The target is a RidA family protein from Actinomycetes: MLGRVTIERSNPPALHATPGYHHVTKIRADELVMLAGQCPLQPSGELAKGGLTGQTEQVIQNILVALDAAGATPTDVVRTVIYVASPVREQLSAVWTQLNESPLAPAFTSASTLLGVAQLGFPGQLVEIDVTAAL

The starting binder is a 117-residue nanobody: QVQLQESGGGLVQPGGSLRLSCAASGSTSSINVVGWYRQAPGKQRELVAAISRLGYTFYADSVKGRFTISRDNAKNTVYLQMNSLKPEDTAVYYCTAWDREELREYWGQGTQVTVSS

Predicted structure:
Amino acid sequence: MLGRVTIERSNPPALHATPGYHHVTKIRADELVMLAGQCPLQPSGELAKGGLTGQTEQVIQNILVALDAAGATPTDVVRTVIYVASPVREQLSAVWTQLNESPLAPAFTSASTLLGVAQLGFPGQLVEIDVTAAL
Amino acid sequence: QVQLQESGGGLVQPGGSLRLSCAASGSTSSINVVGWYRQAPGKQRELVAAISRLGYTFYADSVKGRFTISRDNAKNTVYLQMNSLKPEDTAVYYCTAWDREELREYWGQGTQVTVSS
């Protein structure tokens, strides 16, 4: 009846040191929760104000809403992919820092990928995040 | 190694205020996010507010403008000031803390908030 969820995060010593994520996230779980890529749109459909910082804050809020609706918490997250529409590495680093200083911080201890991209799908969109959780 | 103790719940009339406290003890140096969840009977737990080590805050839309999260580092305590309370705020409120080095989430036992005439 009861499923057991285990999430094991590890850094093999032969791989480079990381800024908070783990190289390997290994799970045993009953369910995968996959979120659609979360975009910086408010419930009204309007793009969040405040540039990259304000948009990242909106995406954090949207992920928390979606995880909560699925019965998951940030500690259940096992995989993230972070897309930033910027060619400037320092803007990617700023997003990473903002995420790790937010209520979503536990999610970014799992296997994570941070990418700069040329464009994202909504007009003016600067950030999008894919999240997978395990229950 | 971290213990969280909530306090400050109780019965209050609509429009009233309460301040919840979450005192942390034990090995707290690696705690980087403290939050409040609430759960009403028959409903899923929801995140209400959170504060990071550097002071970044998050609020659920349902409480923005009414609730304020803050911390007192000298007392290892996080507060949730709850103003303009409504019956739908009735729930058990849980303090949580994330330890970034242990990769562990700690939970308090909860404190009841009841908003009723």
């Amino acid at each position: 009846m009861l499923g057991r969820v285990t999430i094991e995060r590890s850094n093999p010593p032969a791989l480079h040191a990381t800024p908070g994520y783990h190289h390997v996230t290994k799970i045993r779980a009953d369910e995968l929760v996959m979120l659609a890529g979360q975009c910086p749109l408010q419930p009204s459909g309007e793009l969040a104000k405040g540039g990259l910082t304000g948009q990242t804050e909106q995406v954090i809020q949207n992920i928390l809403v979606a995880l909560d609706a699925a019965g998951a918490t940030p500690t259940d997250v096992v995989r993230t992919v972070i897309y930033v529409a910027s060619p400037v590495r320092e803007q990617l680093s700023a997003v990473w820092t903002q995420l790790n200083e937010s209520p979503l911080a536990p999610a970014f201890t799992s296997a994570s990928t941070l990418l700069g991209v040329a464009q994202l799908g909504f007009p003016g969109q600067l950030v999008e995040i894919d999240v997978t959780a395990a229950l | 190694q971290v213990q969280l103790q909530e306090s400050g719940g109780g019965l209050v009339q609509p429009g009233g205020s309460l301040r919840l406290s979450c005192a942390a003890s034990g090995s707290t140096s690696s705690i980087n996010v403290v939050g409040w969840y609430r759960q009403a009977p028959g409903k899923q737990r929801e995140l209400v507010a959170a504060i990071s080590r550097l002071g970044y805050t998050f609020y659920a839309d349902s409480v923005k403008g009414r609730f304020t999260i803050s911390r007192d580092n000298a007392k290892n305590t996080v507060y949730l000031q709850m103003n303009s309370l409504k019956p739908e705020d009735t729930a058990v409120y849980y303090c949580t803390a994330w330890d970034r080095e242990e990769l562990r989430e700690y939970w308090g036992q909860g404190t009841q908030v009841t908003v009723s005439s």

The site is largely helical. The binder's CDR2 and nearby residues cover target Q61, L64, E101 and P103, while CDR3 reaches target T75, P106, T109, R9 and H22. Numbering runs sequentially along each chain rather than following an antibody scheme, and every change is to the binder. All complexes here are modeled, and the binding outcomes are predictions, not measurements.

Round 1 combines N32T in CDR1 with T57N in CDR2. N32 only grazes target N100 and A105, and T57 grazes target E57. The variant's predicted affinity sinks far below that of the start, which remains the current lead. The model cannot place it confidently, and such faint original contacts do not explain why.

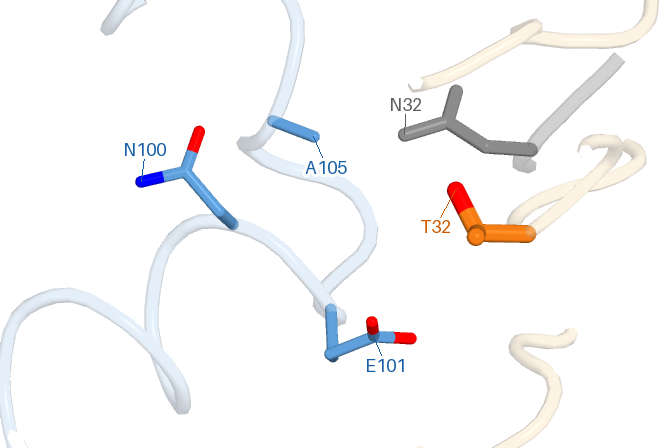
N32T beside target N100, E101 and A105, with the old side chain gray, the new one orange and target residues blue. Throughout, dashed lines are the polar contacts of just the one model drawn; the text counts only contacts that most of the models share.

Round 2 tries A50F and W98Y. A50 sits against target P103, and W98 in CDR3 rests on target T75 and P106. Together they are predicted to weaken binding greatly, and no reliable pose emerges. A phenyl ring may not fit where alanine's methyl meets the proline, though W98Y could also be responsible.

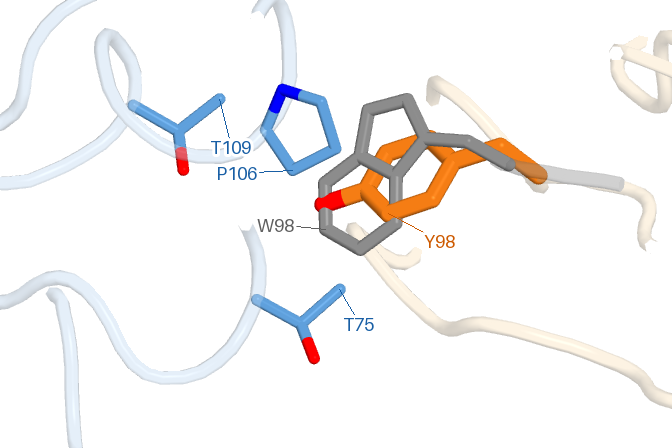
W98Y, laid onto the earlier design's pose, with target T75, P106 and T109.

Round 3 pairs Y56S in CDR2 with L103Y in CDR3. Y56 lies against target E101, and L103 touches target R9, H22 and T109. For this binder, the modeled association is strongly favored over the start, making it the current lead. S56 only brushes the target, while Y103 keeps target H22 and T109. Framework Q44 gains hydrogen bonds to the backbone of target D68 and A69, plus contact with target G71. These distant gains suggest that the whole binder seats differently, but neither change can be credited alone.

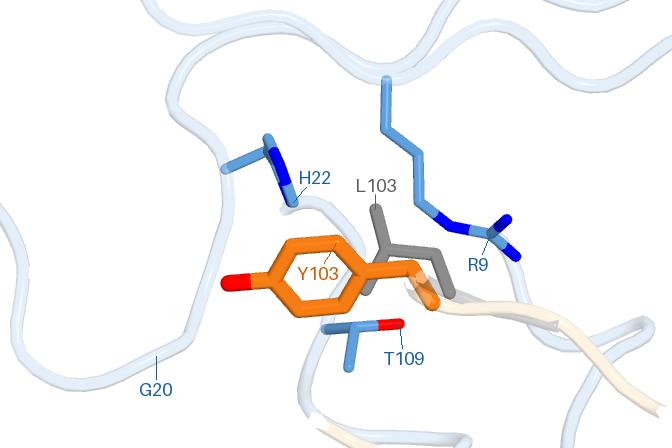
L103Y with target R9, G20, H22 and T109.

Round 4 makes S52T and W98F. S52 in CDR2 hydrogen-bonds to the backbone of target E101 and touches target S102, while W98 now covers target T75, A105, P106 and T109. The pair is a large predicted loss for binding, with no dependable placement. Threonine's added methyl might disturb the hydrogen-bonding site, or the smaller ring might fit differently; this round cannot separate them.

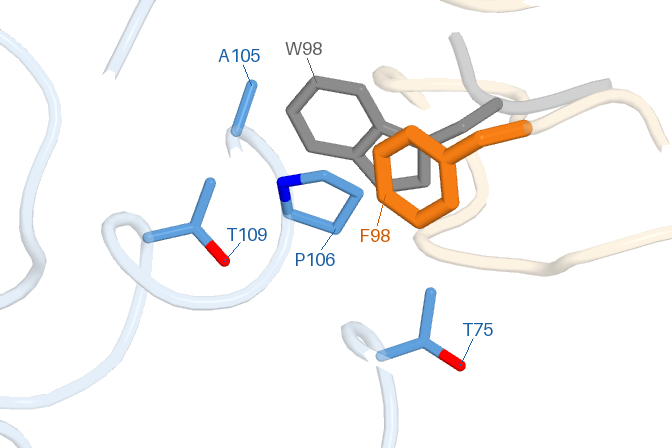
W98F with target T75, A105, P106 and T109.

Round 5 tests E105D alone. E105 in CDR3 lies against target T75 and hydrogen-bonds to it. The variant's computed affinity falls far below the current lead's, and its pose is unresolved. Aspartate keeps the charge but is one methylene shorter, so reach probably matters here.

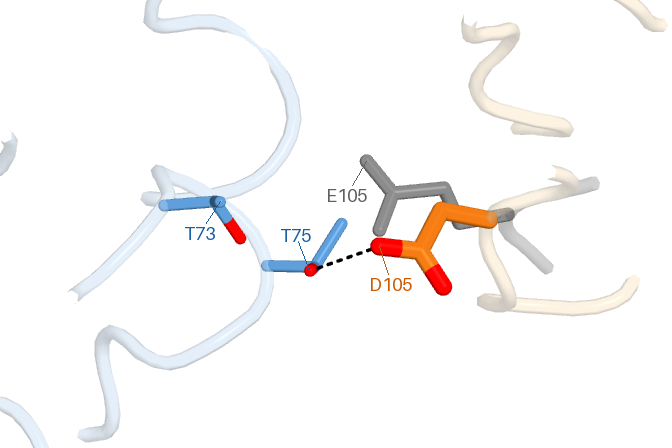
E105D with target T73 and T75.

Round 6 tests S52L, replacing the serine that bonds to the backbone of target E101. The change is predicted to weaken binding sharply, leaving no trustworthy pose. Leucine has no hydroxyl and is much bulkier, so it probably both forfeits the bond and crowds the target loop.

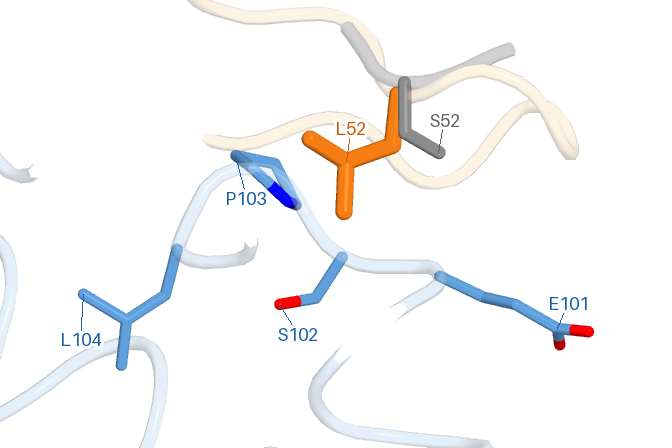
S52L, laid onto the earlier design's pose, with target E101, S102, P103 and L104.

Round 7 combines V33I and S56F. V33 in CDR1 rests on target P103, and S56 skims target E57, E101, S102 and P103. The modeled association is heavily disfavored relative to the current lead, and no convincing complex forms. Both changes add bulk near the same proline, and either might overfill the space.

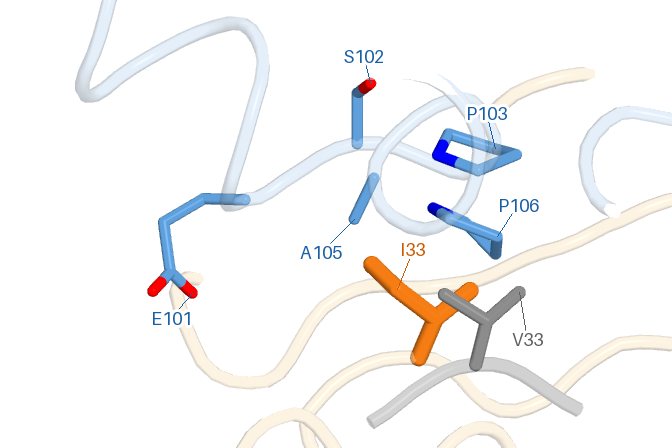
V33I with target E101, S102, P103, A105 and P106.

Round 8 puts L54K together with S56F. L54 in CDR2 leans on target E101, which S56 only brushes. The pair is predicted to be roughly binding-neutral, so the current lead stays. K54 forms a salt bridge with target E101, and F56 lies against the same glutamate. However, Q44 loses target G71, and the backbone of binder T57 loses a hydrogen bond to target Q61. Those losses may offset the gains, and exposed salt bridges often add little. Since F56 is tolerated here, V33I becomes the likelier culprit in round 7.

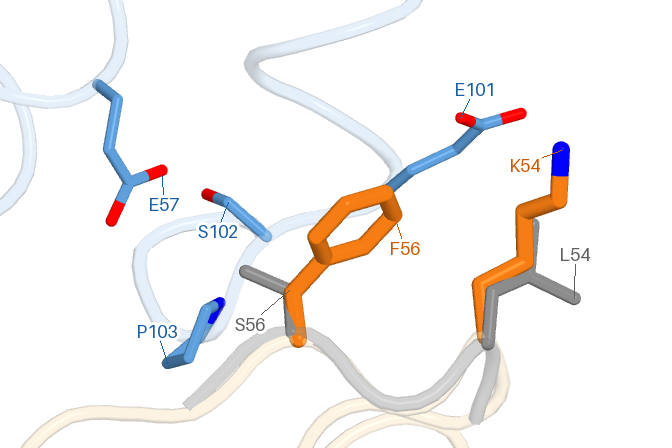
S56F and L54K with target E57, E101, S102 and P103.

Round 9 joins S52T to Y103T. S52 holds the backbone of target E101, and Y103 covers target H22 and T109. The variant's predicted affinity drops far below the current lead's, without a settled pose. S52T is shared with round 4 and so draws suspicion, although a small polar residue at binder position 103 may also cost something.

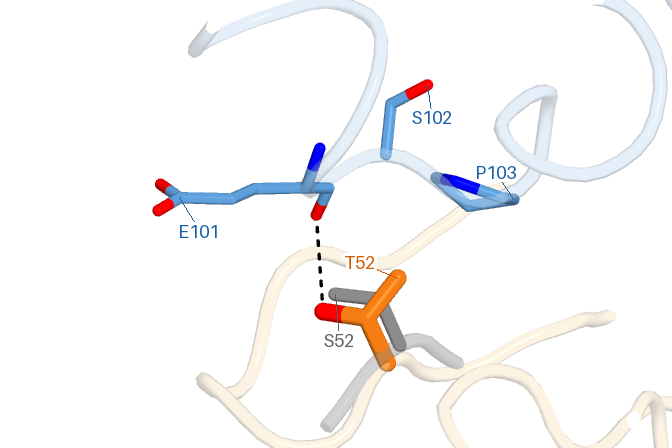
S52T with target E101, S102 and P103.

Round 10 tries V33S and Y103F. V33 contacts target P103, and Y103 contacts target H22 and T109. These changes are expected to weaken binding greatly, and the model finds no clear placement. Serine gives up nonpolar surface against the proline, a plausible cause, but the loss of the tyrosine hydroxyl is not tested separately.

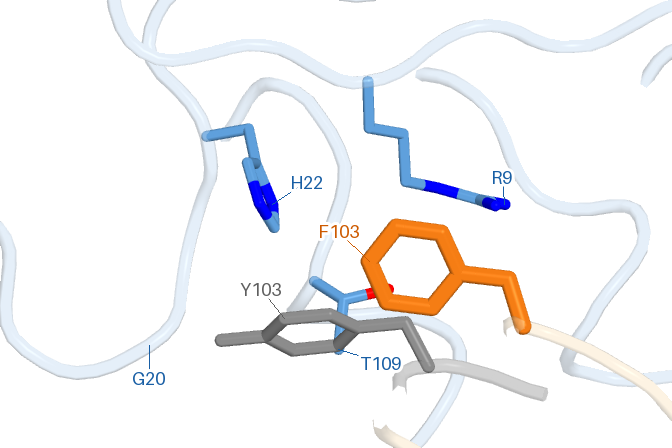
Y103F with target R9, G20, H22 and T109.

Round 11 combines L54A and W98F. L54 touches target E101, and W98 spans target T75, A105, P106 and T109. For this binder, the predicted association is favored over the current lead, which it replaces. A54 still touches target E101, and F98 keeps all but target A105. Binder V33 gains target P106, and binder E105 adds a hydrogen bond to target T73, although the Q44 contact with target G71 and the T57 bond to target Q61 disappear. Smaller side chains may let the neighbors settle closer. The credit belongs to the pair, but W98F is evidently tolerable, which points further toward S52T in round 4.

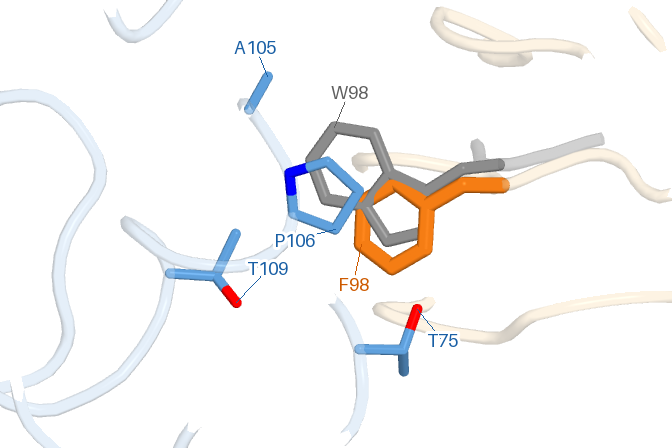
W98F with target T75, A105, P106 and T109.

Round 12 makes R100K in CDR3, where the arginine has no lasting contact with the target. The change is essentially binding-neutral in the prediction and is not kept. Lysine makes no stable contact either, as might be expected when one positive side chain replaces another outside the interface.

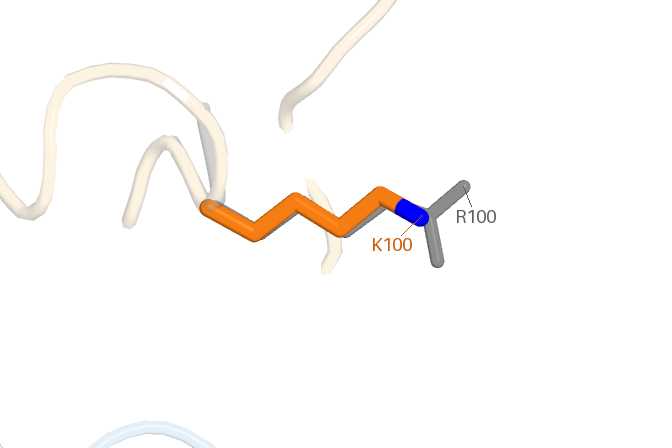
R100K, with no target residue near enough to draw.

Round 13 tests Y103V alone, removing the ring that lies on target H22 and T109. The variant's predicted affinity rises above the current lead's, and it takes over. V103 keeps target T109, gives up target H22 and picks up target R9. A compact nonpolar side chain seems to fit this spot better, so an aromatic ring is not required.

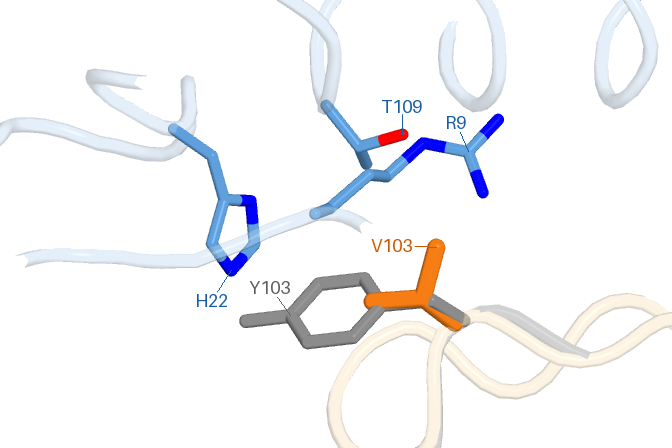
Y103V with target R9, H22 and T109.

Round 14 pairs S52T with S56F. S52 bonds to the backbone of target E101 and touches target S102, while S56 makes only glancing contacts. The pair is predicted to weaken binding and is dropped. T52 keeps the hydrogen bond and touches target E101, S102 and P103, and F56 meets target E101. The added contacts do not explain the loss. Every variant with T52 fares worse, so its methyl may strain the fit, though it is never tested alone.

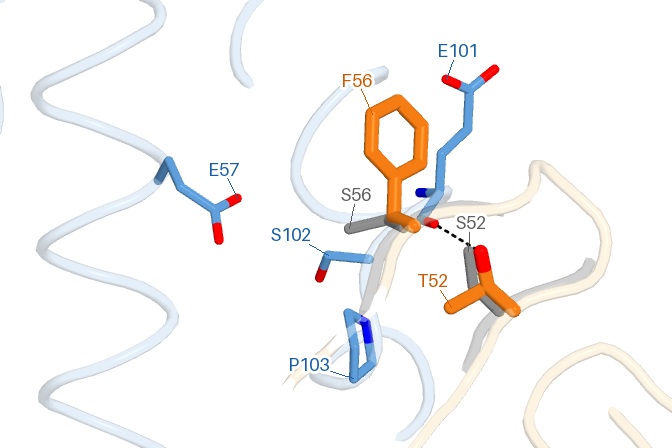
S52T and S56F with target E57, E101, S102 and P103.

Round 15 makes F58Y and F98L. F58 in CDR2 lies across target Q61, L64, V65 and P103, and F98 covers target T75, P106 and T109. The computed association is strongly disfavored relative to the current lead. Y58 loses target P103, and L98 trades target T109 for P74. Binder V103 gains target T75, but binder A50 leaves target P103, and binder Y37 and E105 lose their packing against target T73. A hydroxyl on a largely nonpolar patch, the missing ring at position 98, or both may shift the binder.

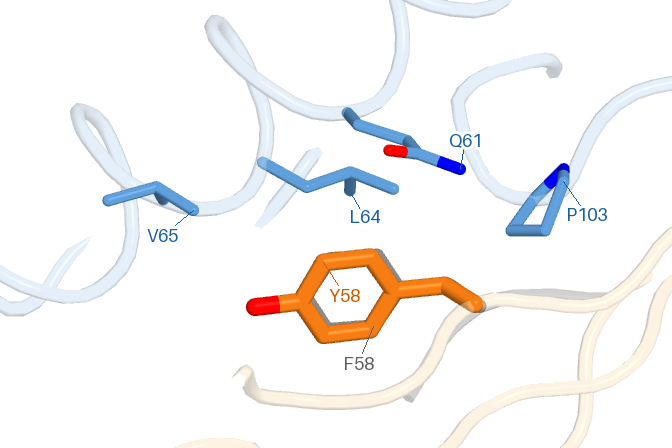
F58Y with target Q61, L64, V65 and P103.

Round 16 applies R100K to the current lead, in which R100 just grazes target P19, G20 and N100. The change is again predicted to be about binding-neutral and is not kept. K100 has no persistent contact, suggesting that the arginine's light touches contribute little.

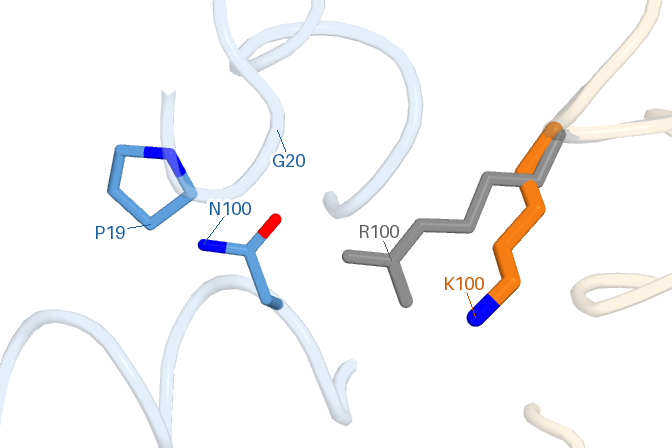
R100K with target P19, G20 and N100.

The best design overall comes from round 13. It carries L54A, Y56S, W98F and L103V, has a confidently modeled interface, and is predicted to bind far better than the start: QVQLQESGGGLVQPGGSLRLSCAASGSTSSINVVGWYRQAPGKQRELVAAISRAGSTFYADSVKGRFTISRDNAKNTVYLQMNSLKPEDTAVYYCTAFDREEVREYWGQGTQVTVSS

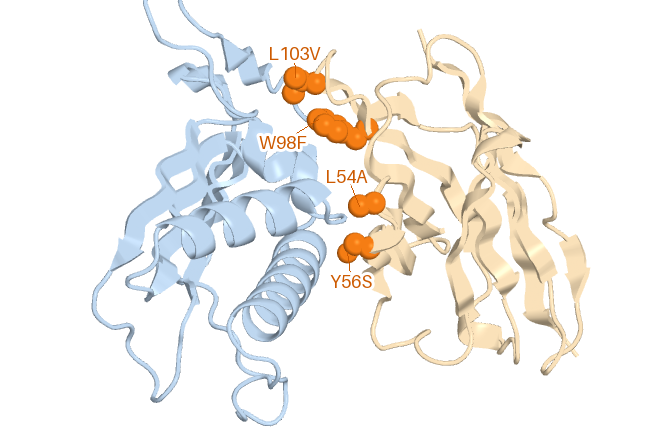
The final complex, with the target pale blue, the binder pale orange and side chains that differ from the start as orange spheres.

For this target, the predictions favor a close nonpolar fit around its two prolines. Binder V33, A50 and F58 surround target P103, with F58 and framework L47 also covering target L64. Binder F98 lies across target T75, P106 and T109, and a compact valine at binder position 103 suits target R9 and T109. The favored polar anchors are a small serine at binder position 52 for the backbone of target E101, a full-length glutamate at 105 for target T73 and T75, and Q44 for the backbone of target D68 and A69.

Small residues suffice at binder positions 54 and 56, and position 100 accepts either arginine or lysine. The clearest things to avoid are leucine at 52 and aspartate at 105. Threonine at 52, resizing 33 or 50, tyrosine at 58, tyrosine or leucine at 98, and the N32T and T57N pair also look unfavorable in the predictions, though that evidence comes only from combined changes.